The target was a DNA-packaging protein from Bacillaceae.

Target sequence: MQVKEIKEYLRIEHDEDDSYLEMLVVRAKMYIRNGVGKLDDDNELFKMAITVLVGHWYDNRELSRIGNNSYSIPHSFEAIIQQLRYCYVGVDAE

Starting nanobody, numbered sequentially: EVQLVESGGGLVQPGRSLTLSCAASGSGFETDLFGWYRQAPGKQRELVAAILEEDTEYADSVKGRFTISRDNAKNSIYLQMNSLRPEDTALYYCARQDNENIPGFYWGQGTQVTVSS

Folding the sequences together gives this model.
Amino acid sequence: MQVKEIKEYLRIEHDEDDSYLEMLVVRAKMYIRNGVGKLDDDNELFKMAITVLVGHWYDNRELSRIGNNSYSIPHSFEAIIQQLRYCYVGVDAE
Amino acid sequence: EVQLVESGGGLVQPGRSLTLSCAASGSGFETDLFGWYRQAPGKQRELVAAILEEDTEYADSVKGRFTISRDNAKNSIYLQMNSLRPEDTALYYCARQDNENIPGFYWGQGTQVTVSS
């Protein structure tokens, strides 16, 4: 998952946060791997989960600068993780 | 106050090895995400390796040659660089992202690695 793809989704048109976004992508991948049991960078649902989580953290930082933010994990992310668990962990169960 | 201090850079010949160190201060070391970035002259800064607890990620360009590790007792992160190439020449930065709802982000001052005949 490239930072360019994340920036397109979030409509970020500058390069000032590229390193921050890179670390958020890594953090999201690790979060998802621990929650699902695997990570497939080429699967669109995994890409969506990464994007949603990175966007959540990034938007919270931007909203915090203006005093209007939410710390809750998005419901869309929880739904994506649950679907990934059913599709992948059930077959490759621990 | 969170501080990151890199060390271990230097001039080395191609094919040799070098170990970088990053001493971290402040609470949360064991749960924070750490990474090594590098920036070559005229290029954008790029992430080369990251570690959170026992989980690691590497850039394709360094996979199999570089190893990131951590020592919780010393609050330190290391980058073992083997089979060094001239294209690995860069200023290497340690980076830290805390485990808060709004993750903070911190850099060291960098340590220079030069790979030259």

All structures and effects on binding reported here were computed rather than measured.

## Mutant 1

The variant combining phenylalanine 34 to valine, glycine 35 to alanine and aspartate 55 to phenylalanine had lower predicted affinity than its parent, the starting nanobody. Phe55 lay against target Val26, Lys29, Met30 and Arg33, but could not reproduce the aspartate's salt bridge to Arg33. That loss may have outweighed the added packing, although the mutations at 34 and 35 could also have contributed.

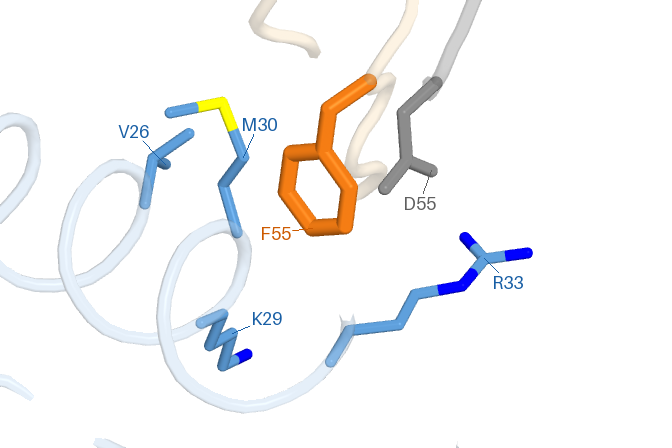
Aspartate 55 to phenylalanine, with the old side chain gray, the new one orange, and target Val26, Lys29, Met30 and Arg33 blue. In every panel, a dashed line is a polar contact in that particular model; the text goes by what most predictions agree on, which may be fewer bonds.

## Mutant 2

When leucine 33 to aspartate, glycine 35 to tyrosine and phenylalanine 105 to threonine were introduced, predicted binding declined. The complex could not be modelled reliably. In the parent, Leu33 covered target Met23, Val26, Arg27 and Met30, while Phe105 covered target Ser19, Tyr20 and Met23. Polar replacements probably suited this largely nonpolar surface poorly.

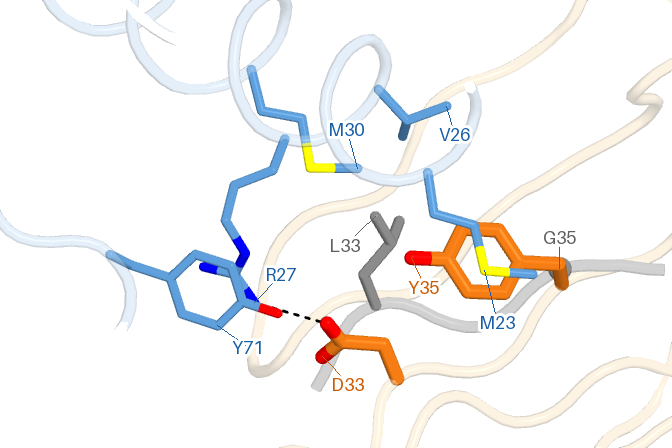
Leucine 33 to aspartate and glycine 35 to tyrosine, with target Met23, Val26, Arg27 and Met30.

## Mutant 3

With leucine 52 to alanine and isoleucine 102 to methionine, modelled binding remained essentially unchanged, and the parent was retained. Ala52 still touched target Met30, suggesting that this contact needed little bulk. Met102 exchanged packing on target Asn60, Arg61, Ser64 and Tyr71 for Arg27 and Trp57, perhaps an even trade.

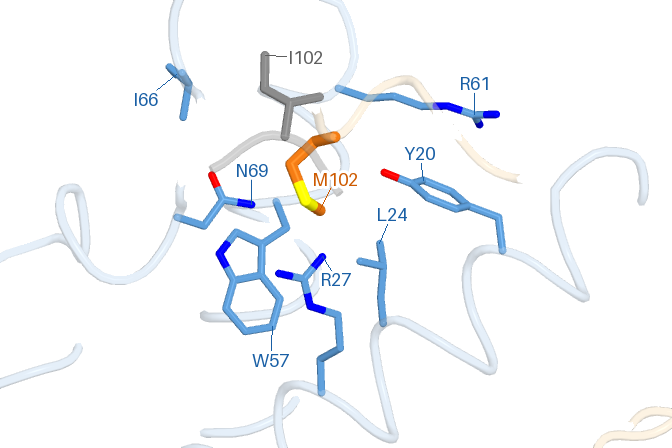
Isoleucine 102 to methionine, with target Tyr20, Arg27, Trp57 and Arg61.

## Mutant 4

The variant carrying phenylalanine 34 to leucine, glycine 35 to tyrosine and isoleucine 51 to valine had far lower predicted affinity. No dependable binding arrangement emerged. The original residues only grazed target Met23 or Met30, so crowding by Tyr35 or disturbance of the nanobody core seemed likelier than loss of their direct contacts.

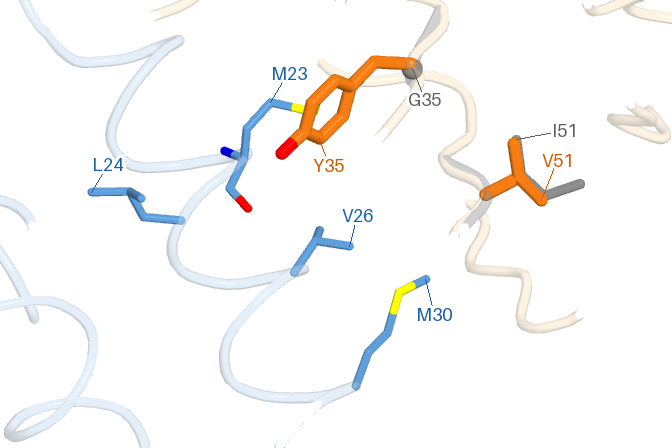
Glycine 35 to tyrosine and isoleucine 51 to valine, superimposed on the parent complex, with target Met23 and Met30.

## Mutant 5

When phenylalanine 34 to valine and phenylalanine 105 to tyrosine were introduced, computed binding declined. Tyr105 preserved the packing against target Ser19, Tyr20 and Met23 and added a hydrogen bond to the Ser19 backbone. Binder Glu57 lost contact with target Met30, but the contacts offered no clear explanation.

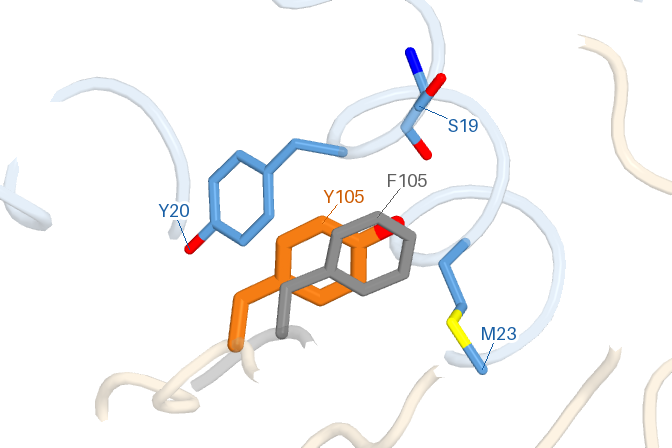
Phenylalanine 105 to tyrosine, with target Ser19, Tyr20 and Met23.

## Mutant 6

With leucine 33 to tryptophan, glycine 35 to isoleucine and isoleucine 51 to methionine, predicted binding deteriorated sharply. The nanobody's placement was uncertain. Enlarging positions 33 and 35 together may have left too little room for the target helix bearing Met23.

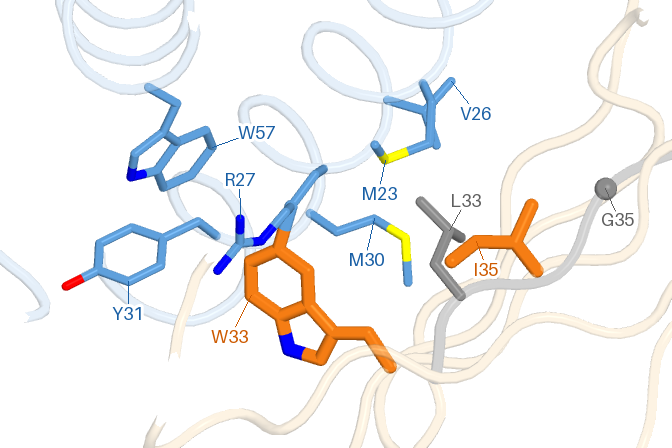
Leucine 33 to tryptophan and glycine 35 to isoleucine, with target Met23, Val26, Arg27 and Met30.

## Mutant 7

The variant pairing glutamate 57 to arginine with asparagine 99 to aspartate had lower predicted affinity. Asp99 turned a hydrogen bond with target Arg27 into a salt bridge. Arg57, however, gave up the bridge to target Arg33 and brought positive charge near target Lys29. The charge reversal probably cost more than Asp99 recovered.

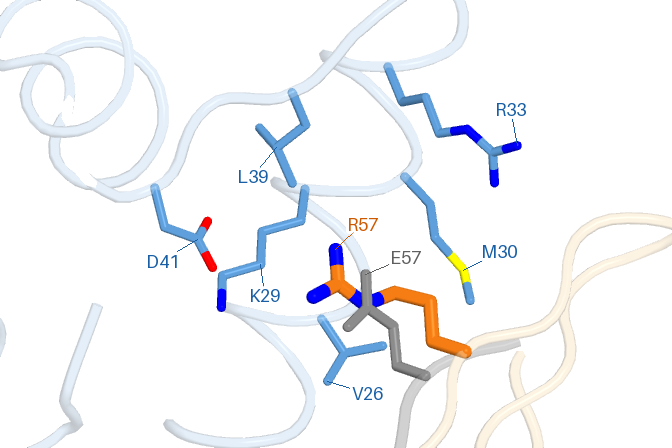
Glutamate 57 to arginine, with target Val26, Lys29, Met30 and Arg33.

## Mutant 8

When aspartate 98 to proline and proline 103 to tryptophan were introduced into CDR3, predicted binding improved, and this mutant became the parent. Pro103 had rested against target Leu24, Arg27 and Trp57. The larger tryptophan spanned target Trp57, Asn60, Arg61, Ser64 and Tyr71 and hydrogen-bonded to Ser64. Pro98 lost a backbone hydrogen bond to target Arg27 but may have stiffened the loop. Either broader burial or rigidity could have helped.

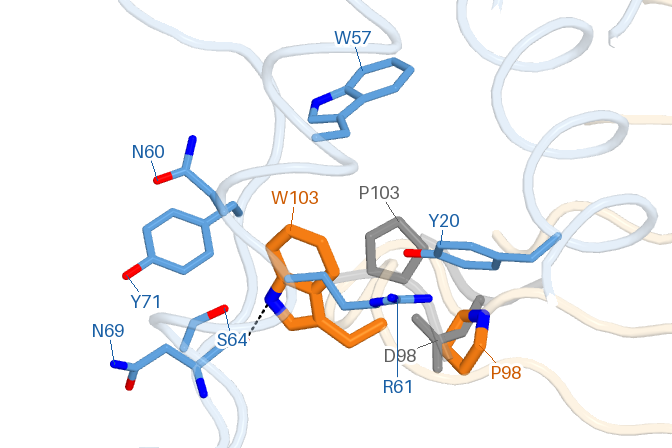
Proline 103 to tryptophan and aspartate 98 to proline, with target Trp57, Asn60, Arg61, Ser64 and Tyr71.

## Mutant 9

With leucine 33 to isoleucine and leucine 52 to threonine, modelled binding held steady, and neither mutation was kept. Ile33 retained target Met23, Arg27 and Met30 while losing Val26, and Thr52 still reached Met30. Both positions apparently tolerated modest reshaping.

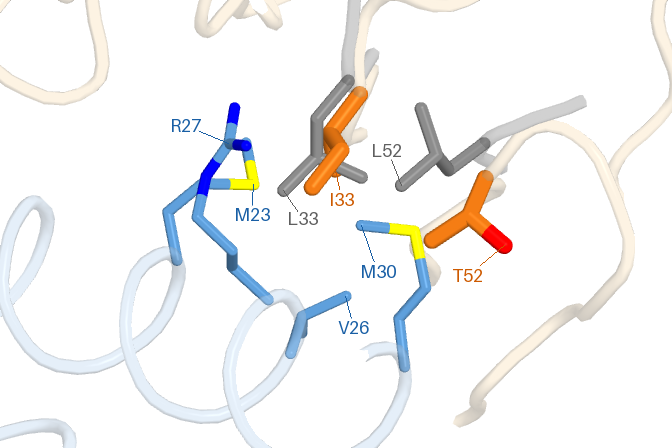
Leucine 33 to isoleucine and leucine 52 to threonine, with target Met23, Val26, Arg27 and Met30.

## Mutant 10

The variant with alanine 95 to asparagine and asparagine 101 to arginine had lower computed affinity than the parent. Asn95 pressed a polar amide against target Met23, possibly at a cost in desolvation. Asn101 had only brushed target Asn69 and Ser70, and the arginine found no lasting partner.

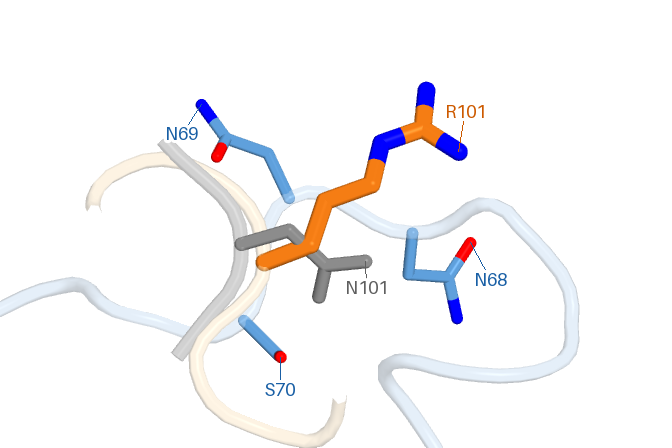
Asparagine 101 to arginine, with target Asn68, Asn69 and Ser70.

## Mutant 11

When asparagine 99 to phenylalanine and isoleucine 102 to arginine were introduced, predicted binding fell steeply. Phe99 traded a hydrogen bond with target Arg27 for contact with Tyr71. In this parent, Ile102 nestled against target Arg27 and Trp57, its backbone hydrogen-bonded to Tyr20. Arg102 lost all of these interactions, plausibly because a positive charge was unwelcome beside Arg27.

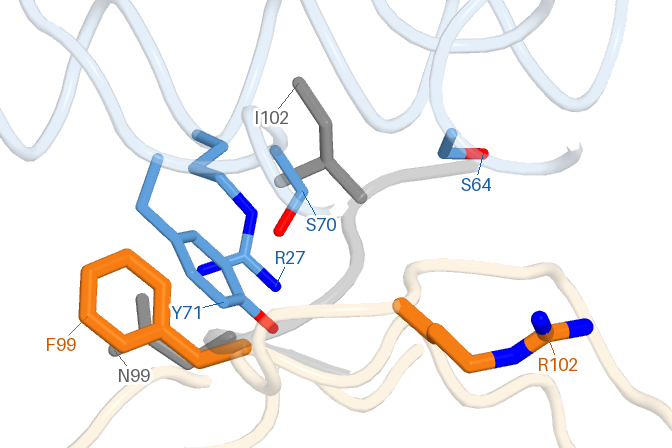
Isoleucine 102 to arginine and asparagine 99 to phenylalanine, with the parent superimposed on the mutant complex, beside target Arg27, Ser64 and Tyr71.

## Mutant 12

With isoleucine 102 to phenylalanine and phenylalanine 105 to tyrosine, modelled binding deteriorated. Phe102 kept the isoleucine's partners and added target Tyr71, but Tyr105 lost target Met23, and binder Trp103 no longer packed against target Ser64. The larger side chains may have shifted CDR3 unfavorably.

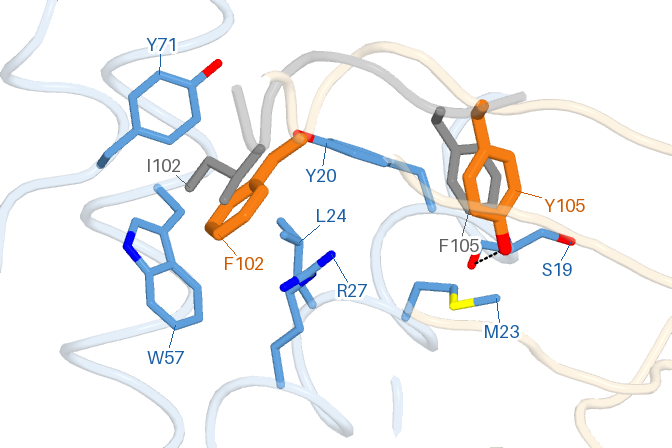
Isoleucine 102 to phenylalanine and phenylalanine 105 to tyrosine, with target Tyr20, Met23, Arg27, Trp57 and Tyr71.

## Mutant 13

The variant combining alanine 50 to isoleucine, glutamine 97 to tyrosine and asparagine 101 to phenylalanine had much lower predicted affinity. It yielded no trustworthy complex. In the parent, Ala50 sat against target Val26 and Gln97 hydrogen-bonded to target Arg27, so added bulk may have disrupted a close fit to that helix.

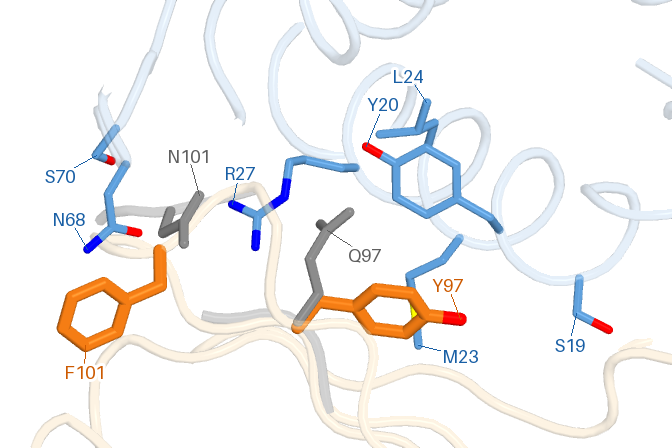
Glutamine 97 to tyrosine and asparagine 101 to phenylalanine, superimposed on the parent complex, with target Met23, Arg27 and Ser70.

## Mutant 14

When leucine 52 to arginine and tryptophan 103 to glutamine were introduced, predicted binding improved, and both were carried forward. Gln103 kept the hydrogen bond to target Ser64 and the packing on Arg61 and Ser64, but relinquished Trp57, Asn60 and Tyr71. Arg52 stayed on target Met30 while approaching the similarly charged Arg27. These contacts did not explain the gain, though the indole was evidently dispensable.

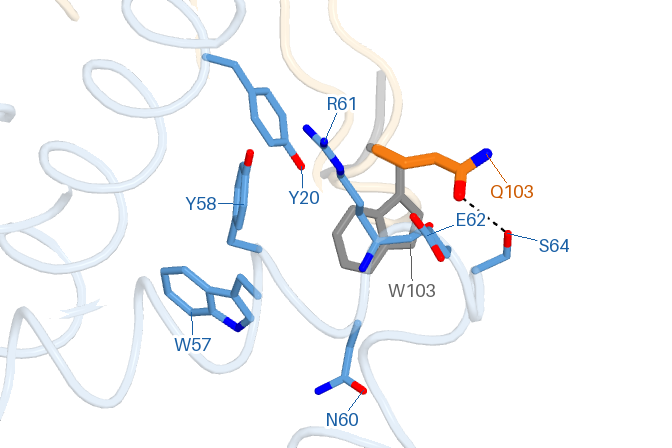
Tryptophan 103 to glutamine, with target Trp57, Asn60, Arg61 and Ser64.

## Mutant 15

With leucine 33 to glutamine and alanine 50 to tyrosine, computed binding deteriorated greatly. The nanobody could not be positioned with confidence. Both original residues touched target Val26, and a polar amide together with a bulky ring probably fitted that hydrophobic patch badly.

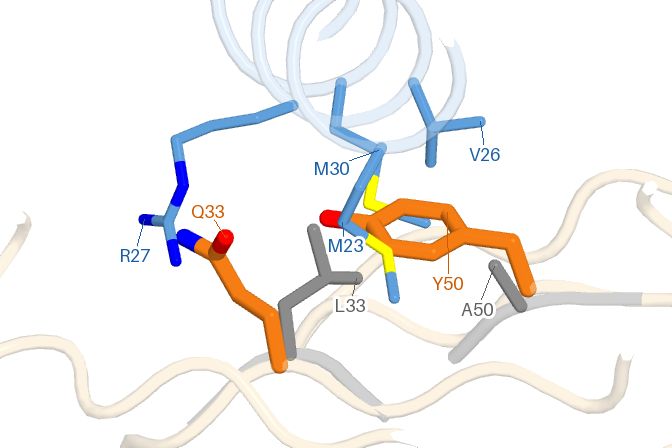
Leucine 33 to glutamine and alanine 50 to tyrosine, superimposed on the parent complex, with target Met23, Val26, Arg27 and Met30.

## Mutant 16

The variant carrying leucine 33 to phenylalanine, glutamine 103 to tyrosine and phenylalanine 105 to isoleucine had higher predicted affinity and replaced the parent. Phe33 narrowed its contacts to target Arg27 and Met30, and Ile105 to target Tyr20. Tyr103 moved from target Arg61 and Ser64 to Glu62 and Arg65, whose long side chains can support a ring. Binder Glu57 gained a salt bridge to target Lys29, and binder Arg52 no longer lay close to target Arg27. Better charge pairing may have contributed, but no single mutation could be credited.

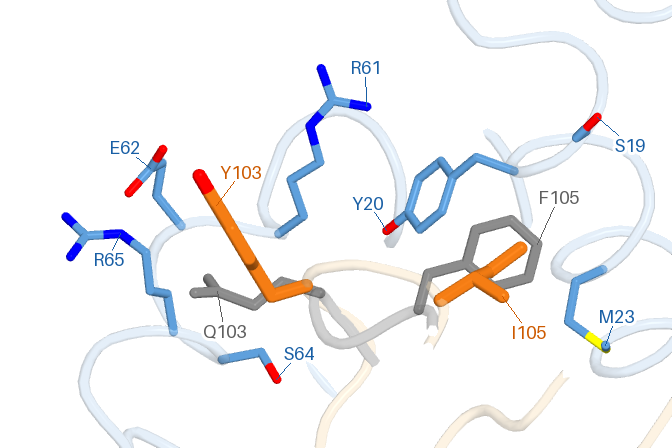
Glutamine 103 to tyrosine and phenylalanine 105 to isoleucine, with target Tyr20, Glu62, Ser64 and Arg65.

## Preferences of the target

Mutant 16 was the best design overall, with a confidently modelled interface and far better predicted binding than the starting nanobody. It differed from the start by Phe33, Arg52, Pro98, Tyr103 and Ile105.

Final sequence: EVQLVESGGGLVQPGRSLTLSCAASGSGFETDFFGWYRQAPGKQRELVAAIREEDTEYADSVKGRFTISRDNAKNSIYLQMNSLRPEDTALYYCARQPNENIYGIYWGQGTQVTVSS

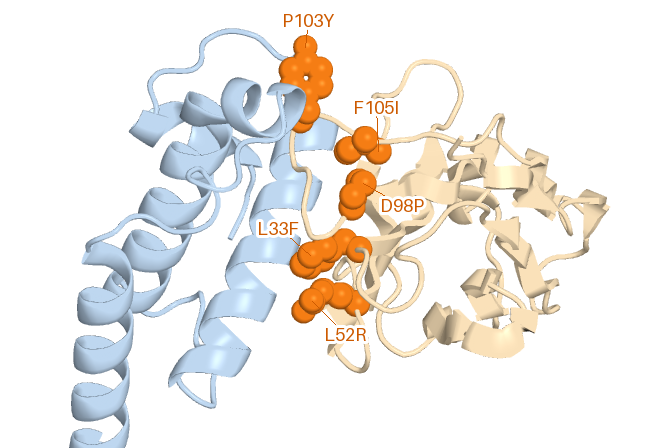
The final complex, with the target pale blue, the binder pale orange and the side chains differing from the start as orange spheres.

The predictions favored a binder that covered the target helix from Ser19 to Arg33 with nonpolar groups at the center and polar partners at either end. This meant leucine, isoleucine or phenylalanine at binder position 33, small residues at 35 and 50, and acidic residues at 55 and 57 facing target Lys29 and Arg33. The binder's framework residues Tyr37, Leu47 and Trp107, which were never varied, met the other end at target Ser19 and Glu22.

In CDR3, the favored design held target Arg27 through Gln97 and the backbone at 98 and 99, while the branched, nonpolar Ile102 lay among target Arg27, Trp57, Arg61 and Tyr71. Position 103 accepted quite different hydrogen-bonding side chains that reached the target surface around Arg61 to Arg65, position 105 suited phenylalanine or isoleucine, and position 52 in CDR2 was permissive.

Because every mutant combined several changes, these preferences remained inferences. Within that limit, the predictions argued against polar residues at binder position 33, bulk at 35 or 50, positive charge at 57 or 102, and tyrosine at 105.